# Side-chain variants at a nanobody interface with a DUF7684 domain

A tryptophan on an exposed strand is the most distinctive feature of this site. Beside it runs a helix carrying several aspartates and leucines, so the surface offers acidic and greasy patches side by side. The target is a DUF7684 domain-containing protein from Pseudomonadota, and the binder is a nanobody. All structures and binding effects described here are computed, not measured.

Target sequence: MSDVPVYLHLPGGSTPPDLGGPSPFRAVVMVEQIVPLEWQMAVSDWLVRSGCLSMMAWGRDCGYWDDSVDLASLRILGYGEIPDDQLVMTSWHEHESLSDVFSFSKRHAFHSEVELQRTLLVHIADRSQEPYMLRTYAEA

Starting nanobody: EVQLVESGGGVVQPGGSLRLSCVASRITFRISAMAWYRQTPGNQRDWLATIFSMGLTVYADSVKGRFTVSRDNAKNTVYLQMNSLRPEDTALYYCRDYLGQYWGQGTLVTVSS

Here is the predicted structure of the unmutated complex.
């Protein structure tokens, strides 16, 4: 059964949508805009509170996006030992193609304690590119 | 899987310094965040410090100003510089891949005269 991701266009500065309560998912965060740090931190908090347990960052400042999600996890879950089923796994994919990061999401972005049945493609950009992103994901 | 190996522990007098290392091997991706913990017998592991991929650091109040964490991403290595050591710093020191999947075996630090 193929994994069909959900595409979310999230222009910089916009309010992330309510995902209807925390359910485990993986996210590919594709950053194609310069954004204010406070907004980046707010989006990172939103991912963690929404149930993201695996986040792959790609694009502009992807290492800093990896860090902001890790920091959000520490702020929300605490600096002590975090239960294995609540760990947020992060990676950043500098110098990789979009197809490579989507392939990584499909083949390597497991969570050791929780089966992740849903994938969210968060596209931080001025313009939506849903058909292109979904096609690229499918073909990866 | 990732393997974490701590080193640099030993016996030191109060007021002394030690530098611990944590080397990650068998990895297929860059390590994002690494943390240091310590444990005394009969107690839970205490978080000490975290260093993130891009160098941001956060410290527990108990070690601020005495301990410094740093990293060398090219070597997949994280360091803990411990200065002004006290007998209460005696513990088994662990590093952890912050994803929580991997712990090292620990390196023993003993502070005594």
């Amino acid at each position: 059964m193929s994994d069909v991701p959900v595409y979310l266009h999230l222009p910089g500065g916009s309010t992330p949508p309510d995902l209807g309560g925390p359910s485990p998912f993986r996210a590919v965060v594709m950053v194609e805009q310069i954004v204010p740090l406070e907004w980046q931190m707010a989006v990172s908090d939103w991912l963690v509170r929404s149930g993201c347990l695996s986040m792959m960052a790609w694009g502009r400042d992807c290492g800093y996006w990896d860090d902001s999600v890790d920091l959000a996890s520490l702020r929300i879950l605490g600096y002590g030992e975090i239960p294995d089923d609540q760990l947020v796994m992060t990676s950043w994919h500098e110098h990789e193609s979009l197809s490579d990061v989507f392939s990584f999401s499909k083949r390597h972005a497991f969570h050791s304690e929780v089966e992740l049945q849903r994938t969210l493609l968060v596209h931080i950009a001025d313009r939506s590119q849903e058909p292109y992103m979904l096609r690229t994901y499918a073909e990866a | 899987e990732v393997q974490l190996v701590e080193s640099g522990g030993g016996v030191v007098q109060p007021g002394g310094s030690l530098r611990l290392s944590c080397v990650a091997s068998r990895i297929t991706f860059r390590i994002s965040a690494m943390a240091w913990y310590r444990q005394t017998p009969g107690n839970q592991r205490d978080w000490l410090a975290t260093i993130f991929s891009m160098g941001l650091t956060v410290y527990a109040d108990s070690v601020k100003g005495r301990f410094t964490v740093s990293r060398d991403n090219a070597k997949n290595t994280v360091y803990l510089q411990m200065n002004s050591l006290r007998p209460e710093d005696t513990a088994l020191y662990y590093c952890r891949d912050y994803l929580g999947q991997y712990w090292g075996q620990g390196t023993l630090v003993t502070v005594s005269s």

Residues are numbered sequentially along each chain shown, not by an antibody scheme. The tryptophan is target W92, and the helix supplies D66, D67, D70, L71 and L74. In the starting model, binder R30 (CDR1) and S53 (CDR2) pack on W92, while F52, M54 and L56 (CDR2) cover the helix. Y98 and L99 (CDR3) reach L74, I82 and M89. At the framework edge, binder R45 forms a salt bridge with target E81, and W47 packs on Y79.

## CDR2 on the acidic helix, and CDR1 beside W92

The S53I variant, in the middle of CDR2, performs on a par with the starting nanobody in silico, so the working design stays as it is. S53 hydrogen-bonds to target D67 through both its backbone and its side chain, and packs on W92. I53 keeps the backbone bond and the W92 contact, and adds packing on D66. The extra greasy contact probably offsets the lost polar one.

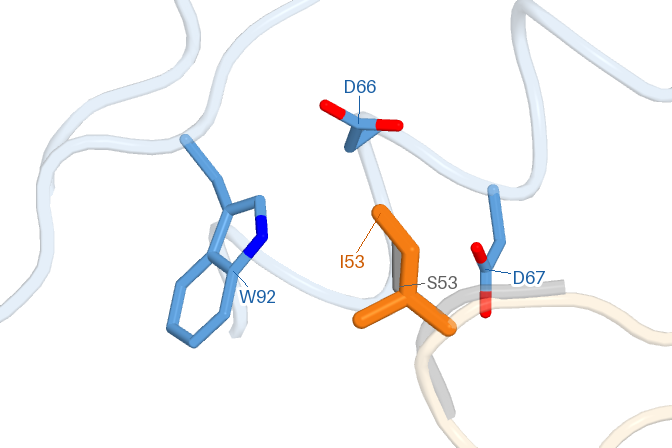
S53I in close-up, with the old side chain in gray, the new one in orange and target residues D66, D67 and W92 in blue. These views use one predicted model apiece and draw its polar contacts as dashes; some don't hold up in repeat predictions, and the text doesn't count them.

M54N, one residue along, is expected to reduce affinity and is not kept. M54 packs on target G63, Y64 and D67, and its backbone hydrogen-bonds to D67. The model finds no reliable placement for N54. Asparagine is shorter and more polar, and so is probably a poor substitute for methionine's greasy reach.

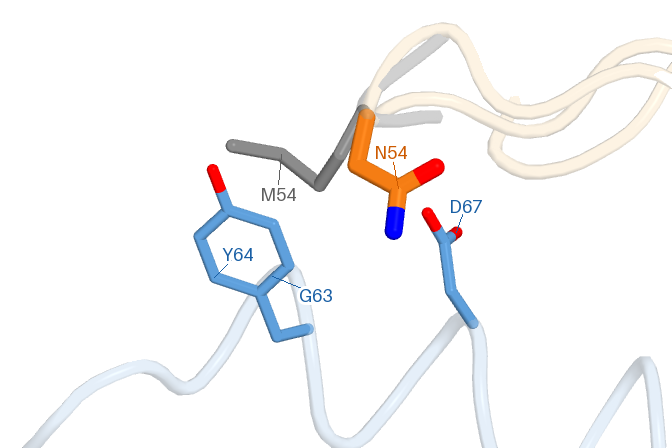
M54N laid onto the earlier design's pose, with target residues G63, Y64 and D67.

F52R, at the centre of the helix contact, underperforms the working design in silico and is set aside. F52 packs on target D67, D70, L71 and L74; R52 has no dependable modelled position. Nearby aspartates might seem to invite a positive charge, but arginine is likely a weak replacement for an aromatic ring against the two leucines.

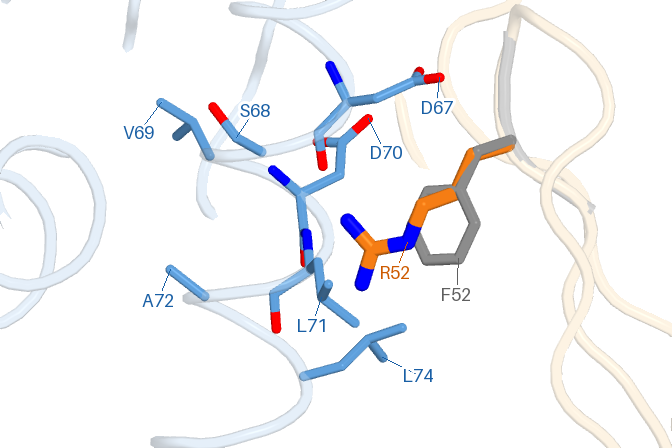
F52R laid onto the earlier design's pose, with target residues D67, S68, V69, D70, L71, A72 and L74.

F52K, at the same position, also comes out behind in the prediction, and F52 remains. Again the new side chain cannot be placed with confidence. Lysine shares arginine's charge and lack of an aromatic ring, so the same inference applies: the leucines here favor a greasy partner.

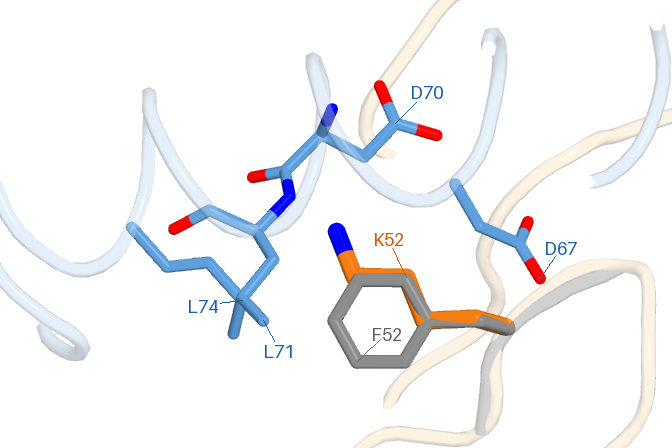
F52K laid onto the earlier design's pose, with target residues D67, D70, L71 and L74.

R30V, in CDR1, is predicted to make no real difference, and the working design keeps its arginine. R30 packs on target W92, whereas V30 has no clearly resolved pose. The arginine's contact with the tryptophan may therefore contribute little by itself.

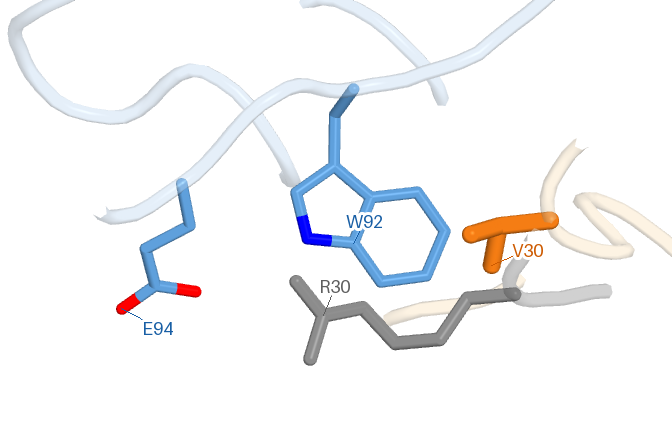
R30V in close-up, with target residues W92 and E94.

M54L returns to CDR2 and is expected to hurt binding, so M54 stays. Leucine is greasy too, yet its placement against G63, Y64 and D67 is uncertain in the model. Its shorter, branched side chain may not fill the space that methionine does.

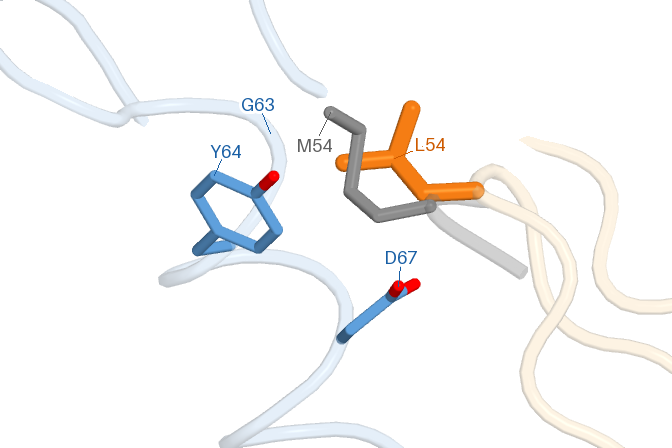
M54L in close-up, with target residues G63, Y64 and D67.

## CDR3 along the helix and the neighboring loop

G100R, in CDR3, is a predicted gain and enters the working design. Neither G100 nor R100 holds a steady contact with the target, so the contacts do not explain the improvement.

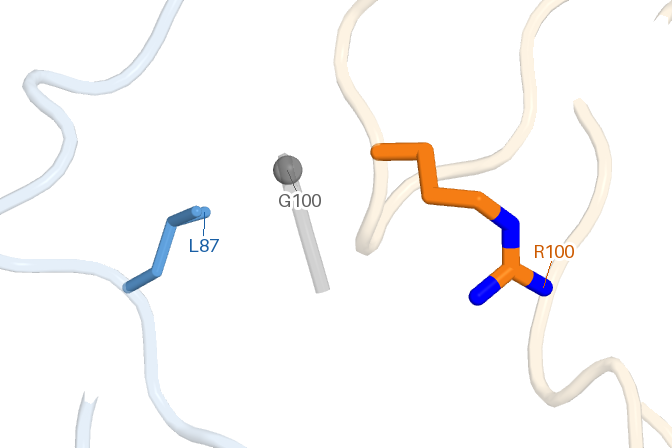
G100R in close-up, with target residue L87.

Q101M, the next residue along, is a predicted loss, and Q101 is retained. The glutamine side chain hydrogen-bonds to the backbone of target I82 and to D84. M101 has no trustworthy pose, and its nonpolar side chain would be a poor replacement for those polar contacts.

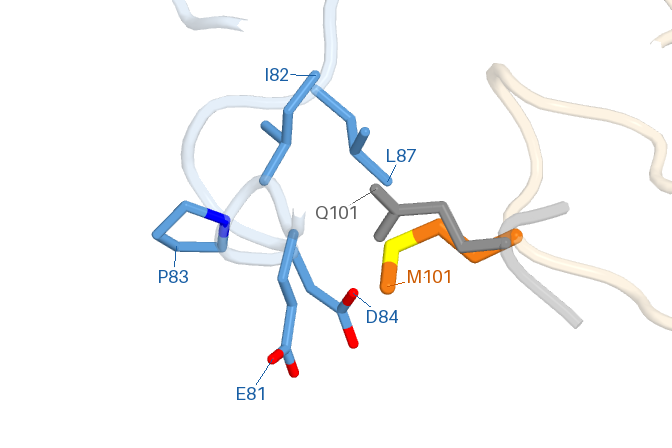
Q101M in close-up, with target residues E81, I82, P83, D84 and L87.

Y98I, also in CDR3, outperforms the working design in silico by a large margin and is carried forward. Y98 packs on target D70, L74, I82 and L87 and hydrogen-bonds to S73. I98 keeps only the packing on D70 and L74. A contact count would suggest the opposite result. A compact, greasy side chain may simply suit the spot beside L74 better, but the contacts do not account for so large an effect.

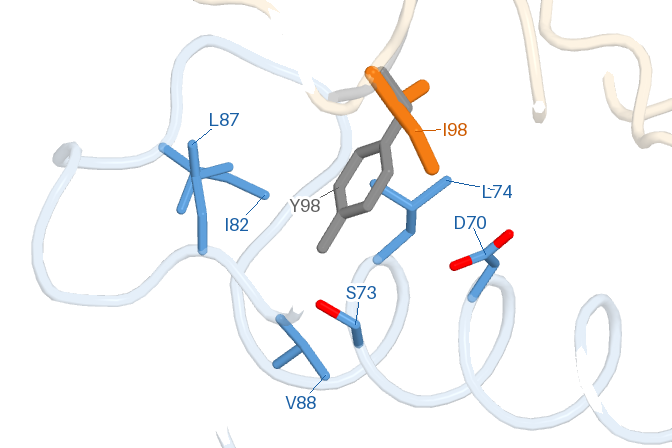
Y98I in close-up, with target residues D70, S73, L74, I82, L87 and V88.

## Between the aspartates and the strand

S53R, back in CDR2, is expected to reduce affinity severely, and S53 stays. On paper the arginine gains a great deal: salt bridges with target D66 and D70 and a hydrogen bond to T90, along with packing on D66 and W92 and the retained backbone bond to D67. The listed contacts do not explain the drop. One possibility is that holding a long, charged side chain in place here costs more than its new bonds return.

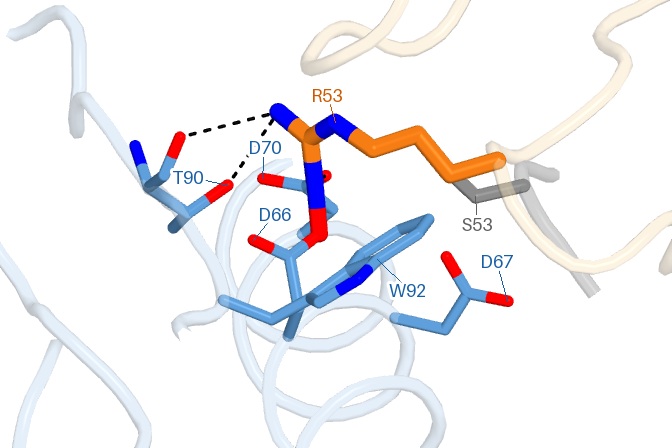
S53R in close-up, with target residues D66, D67, D70, T90 and W92.

L99H, in CDR3, is expected to enhance affinity and joins the working design. L99 packs only on target M89. H99 packs on M89 and T90 and hydrogen-bonds to D70 and T90, although the S53 side chain loses its bond to D67. Histidine can combine polar and packing contacts where leucine can only pack, which may be the advantage.

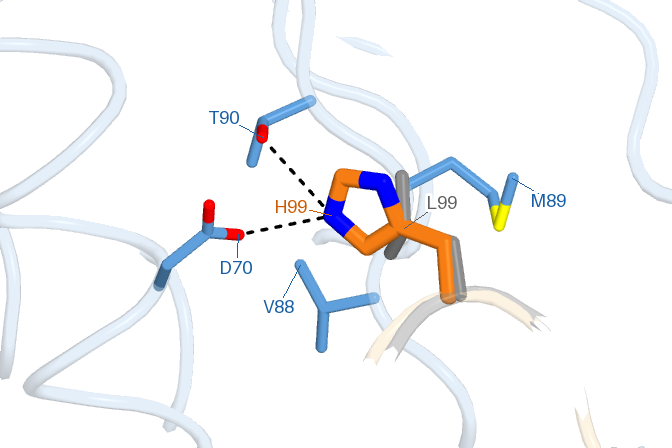
L99H in close-up, with target residues D70, V88, M89 and T90.

F29D and A33L, made together in CDR1, come out ahead in the prediction, and both are kept. Residue 29 has no steady target contact before or after. At position 33, alanine only grazes target D70, while leucine packs on D70 and L74. The neighbors shift as well: I98 gives up its packing on those same two residues, L56 now packs on L71, and Q101 exchanges its bond to the I82 backbone for one to D84. Leucine's added greasy surface is a plausible contributor, but the pair was not separated, so neither mutation can claim the gain.

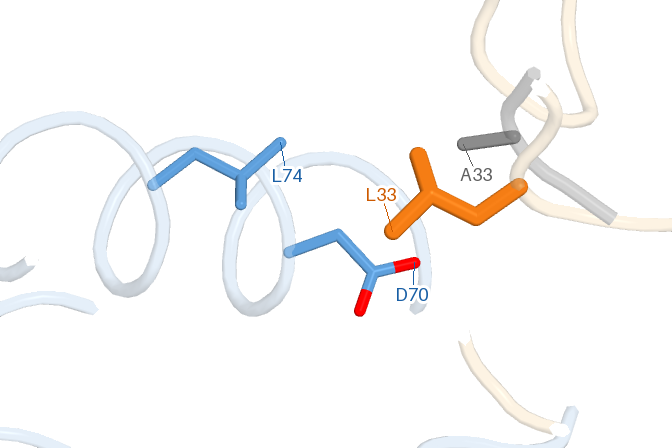
A33L in close-up, from the variant that also carries F29D, with target residues D70 and L74.

## The loops against the altered surface

M54L, now tried in the changed background, is again a predicted loss, and methionine remains. This time L54 is clearly placed. It packs on target G63 and Y64 and keeps the backbone hydrogen bond to D67, but loses the side-chain packing on D67. The longer methionine probably covers this patch more fully.

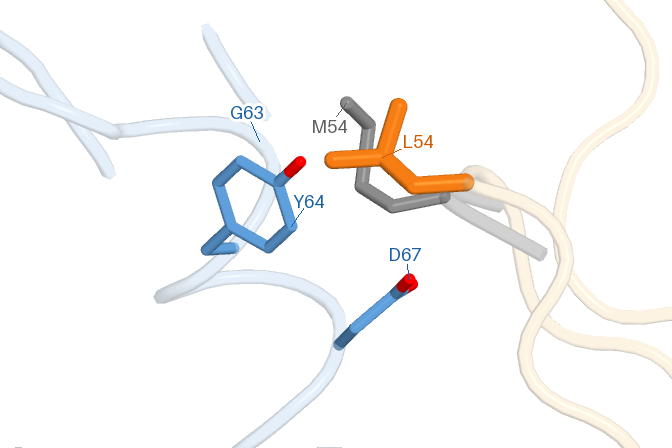
M54L in the later background, with target residues G63, Y64 and D67.

H99L, which reverses the earlier CDR3 mutation, is predicted to leave affinity essentially unchanged, and the working design keeps H99. Leucine still packs on target M89 but loses the hydrogen bonds to D70 and T90 and the packing on T90. The benefit of histidine therefore appears to depend on the rest of the interface, since it no longer shows once D29 and L33 are present.

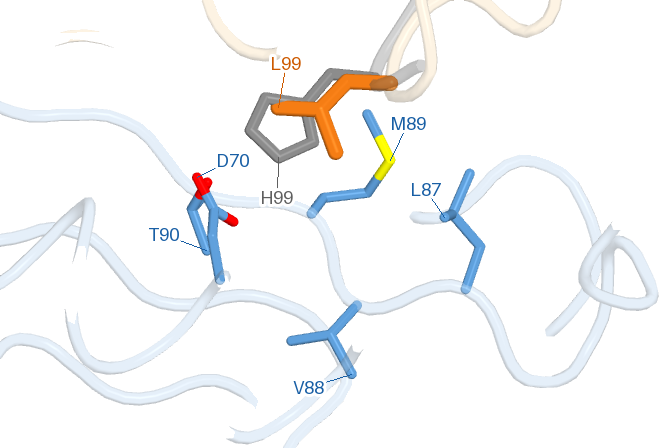
H99L in close-up, with target residues D70, L87, V88, M89 and T90.

G55N, in CDR2, scarcely moves the prediction, and glycine stays. Both residues make only marginal contact with target D67, which fits the lack of effect.

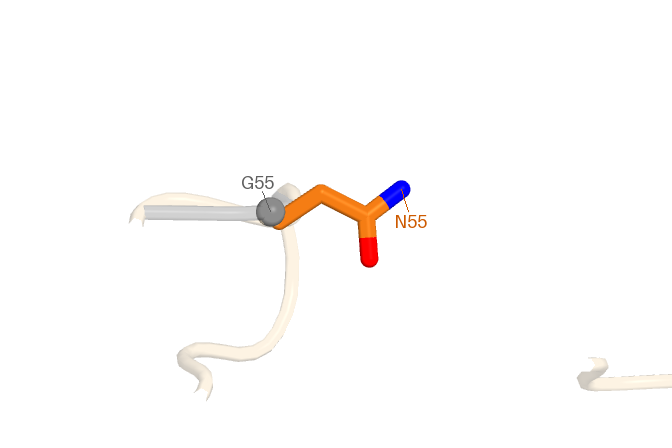
G55N in close-up, where no target residue is close enough to be drawn.

F52L and Q101K, tested as a pair, are together expected to hurt, and neither is adopted. L52 still packs on target D67, D70 and L71 but loses L74. K101 packs on D84 and L87 and hydrogen-bonds to target S112, giving up glutamine's bond to D84. Leucine's smaller surface could contribute to the loss, but the two effects cannot be told apart.

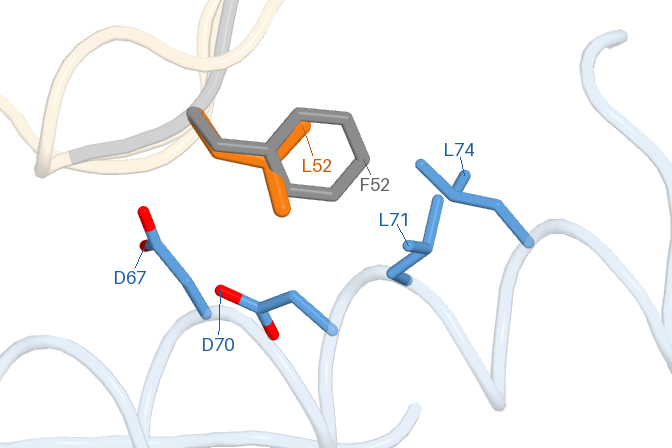
F52L in close-up, from the variant that also carries Q101K, with target residues D67, D70, L71 and L74.

T50L, at the start of CDR2, underperforms in the prediction, so T50 is kept. The threonine only brushes target L74 and Y79, while leucine packs on both. Meanwhile, binder L56 loses its packing on L71. The bulkier residue may gain its own contacts at a neighbor's expense.

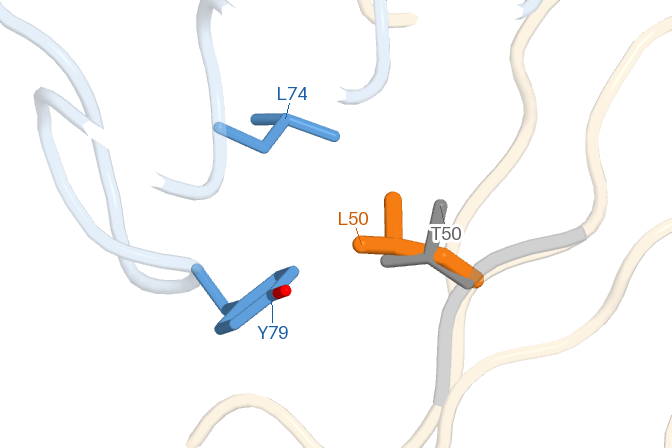
T50L in close-up, with target residues L74 and Y79.

L33R and R96K, in CDR1 and CDR3, are jointly predicted to weaken binding severely, and the working design is unchanged. R33 still packs on target D70 and L74 and adds a salt bridge with D70. R96 lightly touches E81, a contact that K96 lacks. The gained salt bridge makes the size of the loss hard to explain from contacts, and the pair does not show which mutation is responsible.

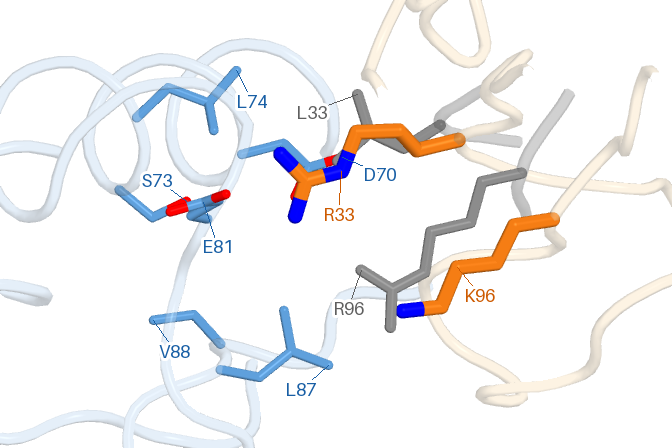
L33R and R96K in close-up, with target residues D70, S73, L74, E81, L87 and V88.

## The resulting interface

The best design carries F29D, A33L, Y98I, L99H and G100R, and its predicted affinity is far better than that of the starting nanobody.

Final nanobody: EVQLVESGGGVVQPGGSLRLSCVASRITDRISLMAWYRQTPGNQRDWLATIFSMGLTVYADSVKGRFTVSRDNAKNTVYLQMNSLRPEDTALYYCRDIHRQYWGQGTLVTVSS

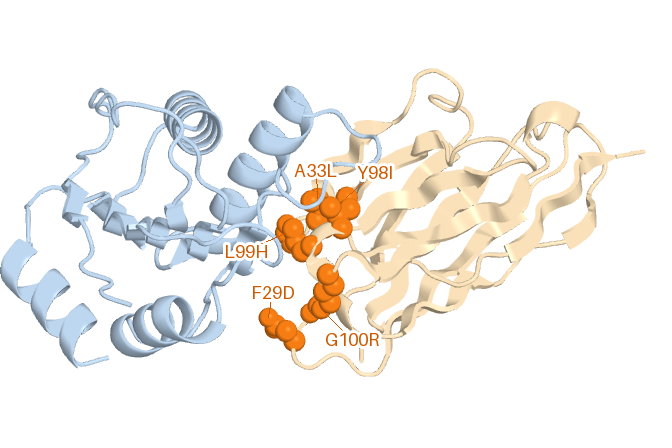
The whole final complex, with the target in pale blue, the binder in pale orange and the side chains that differ from the start as orange spheres.

## What this target wants from a binder

The predictions favor a greasy core against the helix. Position 52 calls for a large aromatic side chain over target L71 and L74: lysine and arginine are both predicted losses, and leucine fares poorly in a pair that leaves its own share uncertain. Position 54 favors methionine, with its long, flexible reach toward G63, Y64 and D67; asparagine falls short, as does leucine in two backgrounds. Position 98 strongly favors isoleucine over tyrosine, even though it makes fewer contacts. Leucine at 33 looks useful beside L74, though it arrived together with F29D.

Polar groups are favored at particular points. Glutamine at 101 suits the loop around D84; methionine is a predicted loss there, and lysine is unproven because it was tested only alongside F52L. Histidine at 99 can bond to D70 and T90, but leucine performs equally well in the later background. Arginine at 100 is favored for reasons the contacts do not reveal. Binder R45, paired with E81, and W47 and V58, both on Y79, remain in the final model, but they were never varied, so their importance is untested.

Some positions are forgiving: valine at 30, isoleucine at 53 and asparagine at 55 each change little in the backgrounds tried.

The main thing to avoid is adding positive charge merely because aspartates are near. Arginine at 53 gains salt bridges yet is predicted to be much worse, and arginine at 33 does so too, though in a pair. Extra bulk also needs care: leucine at 50 adds contacts and still comes out behind. On this surface, the predictions reward side chains that fit together more than they reward the number of contacts.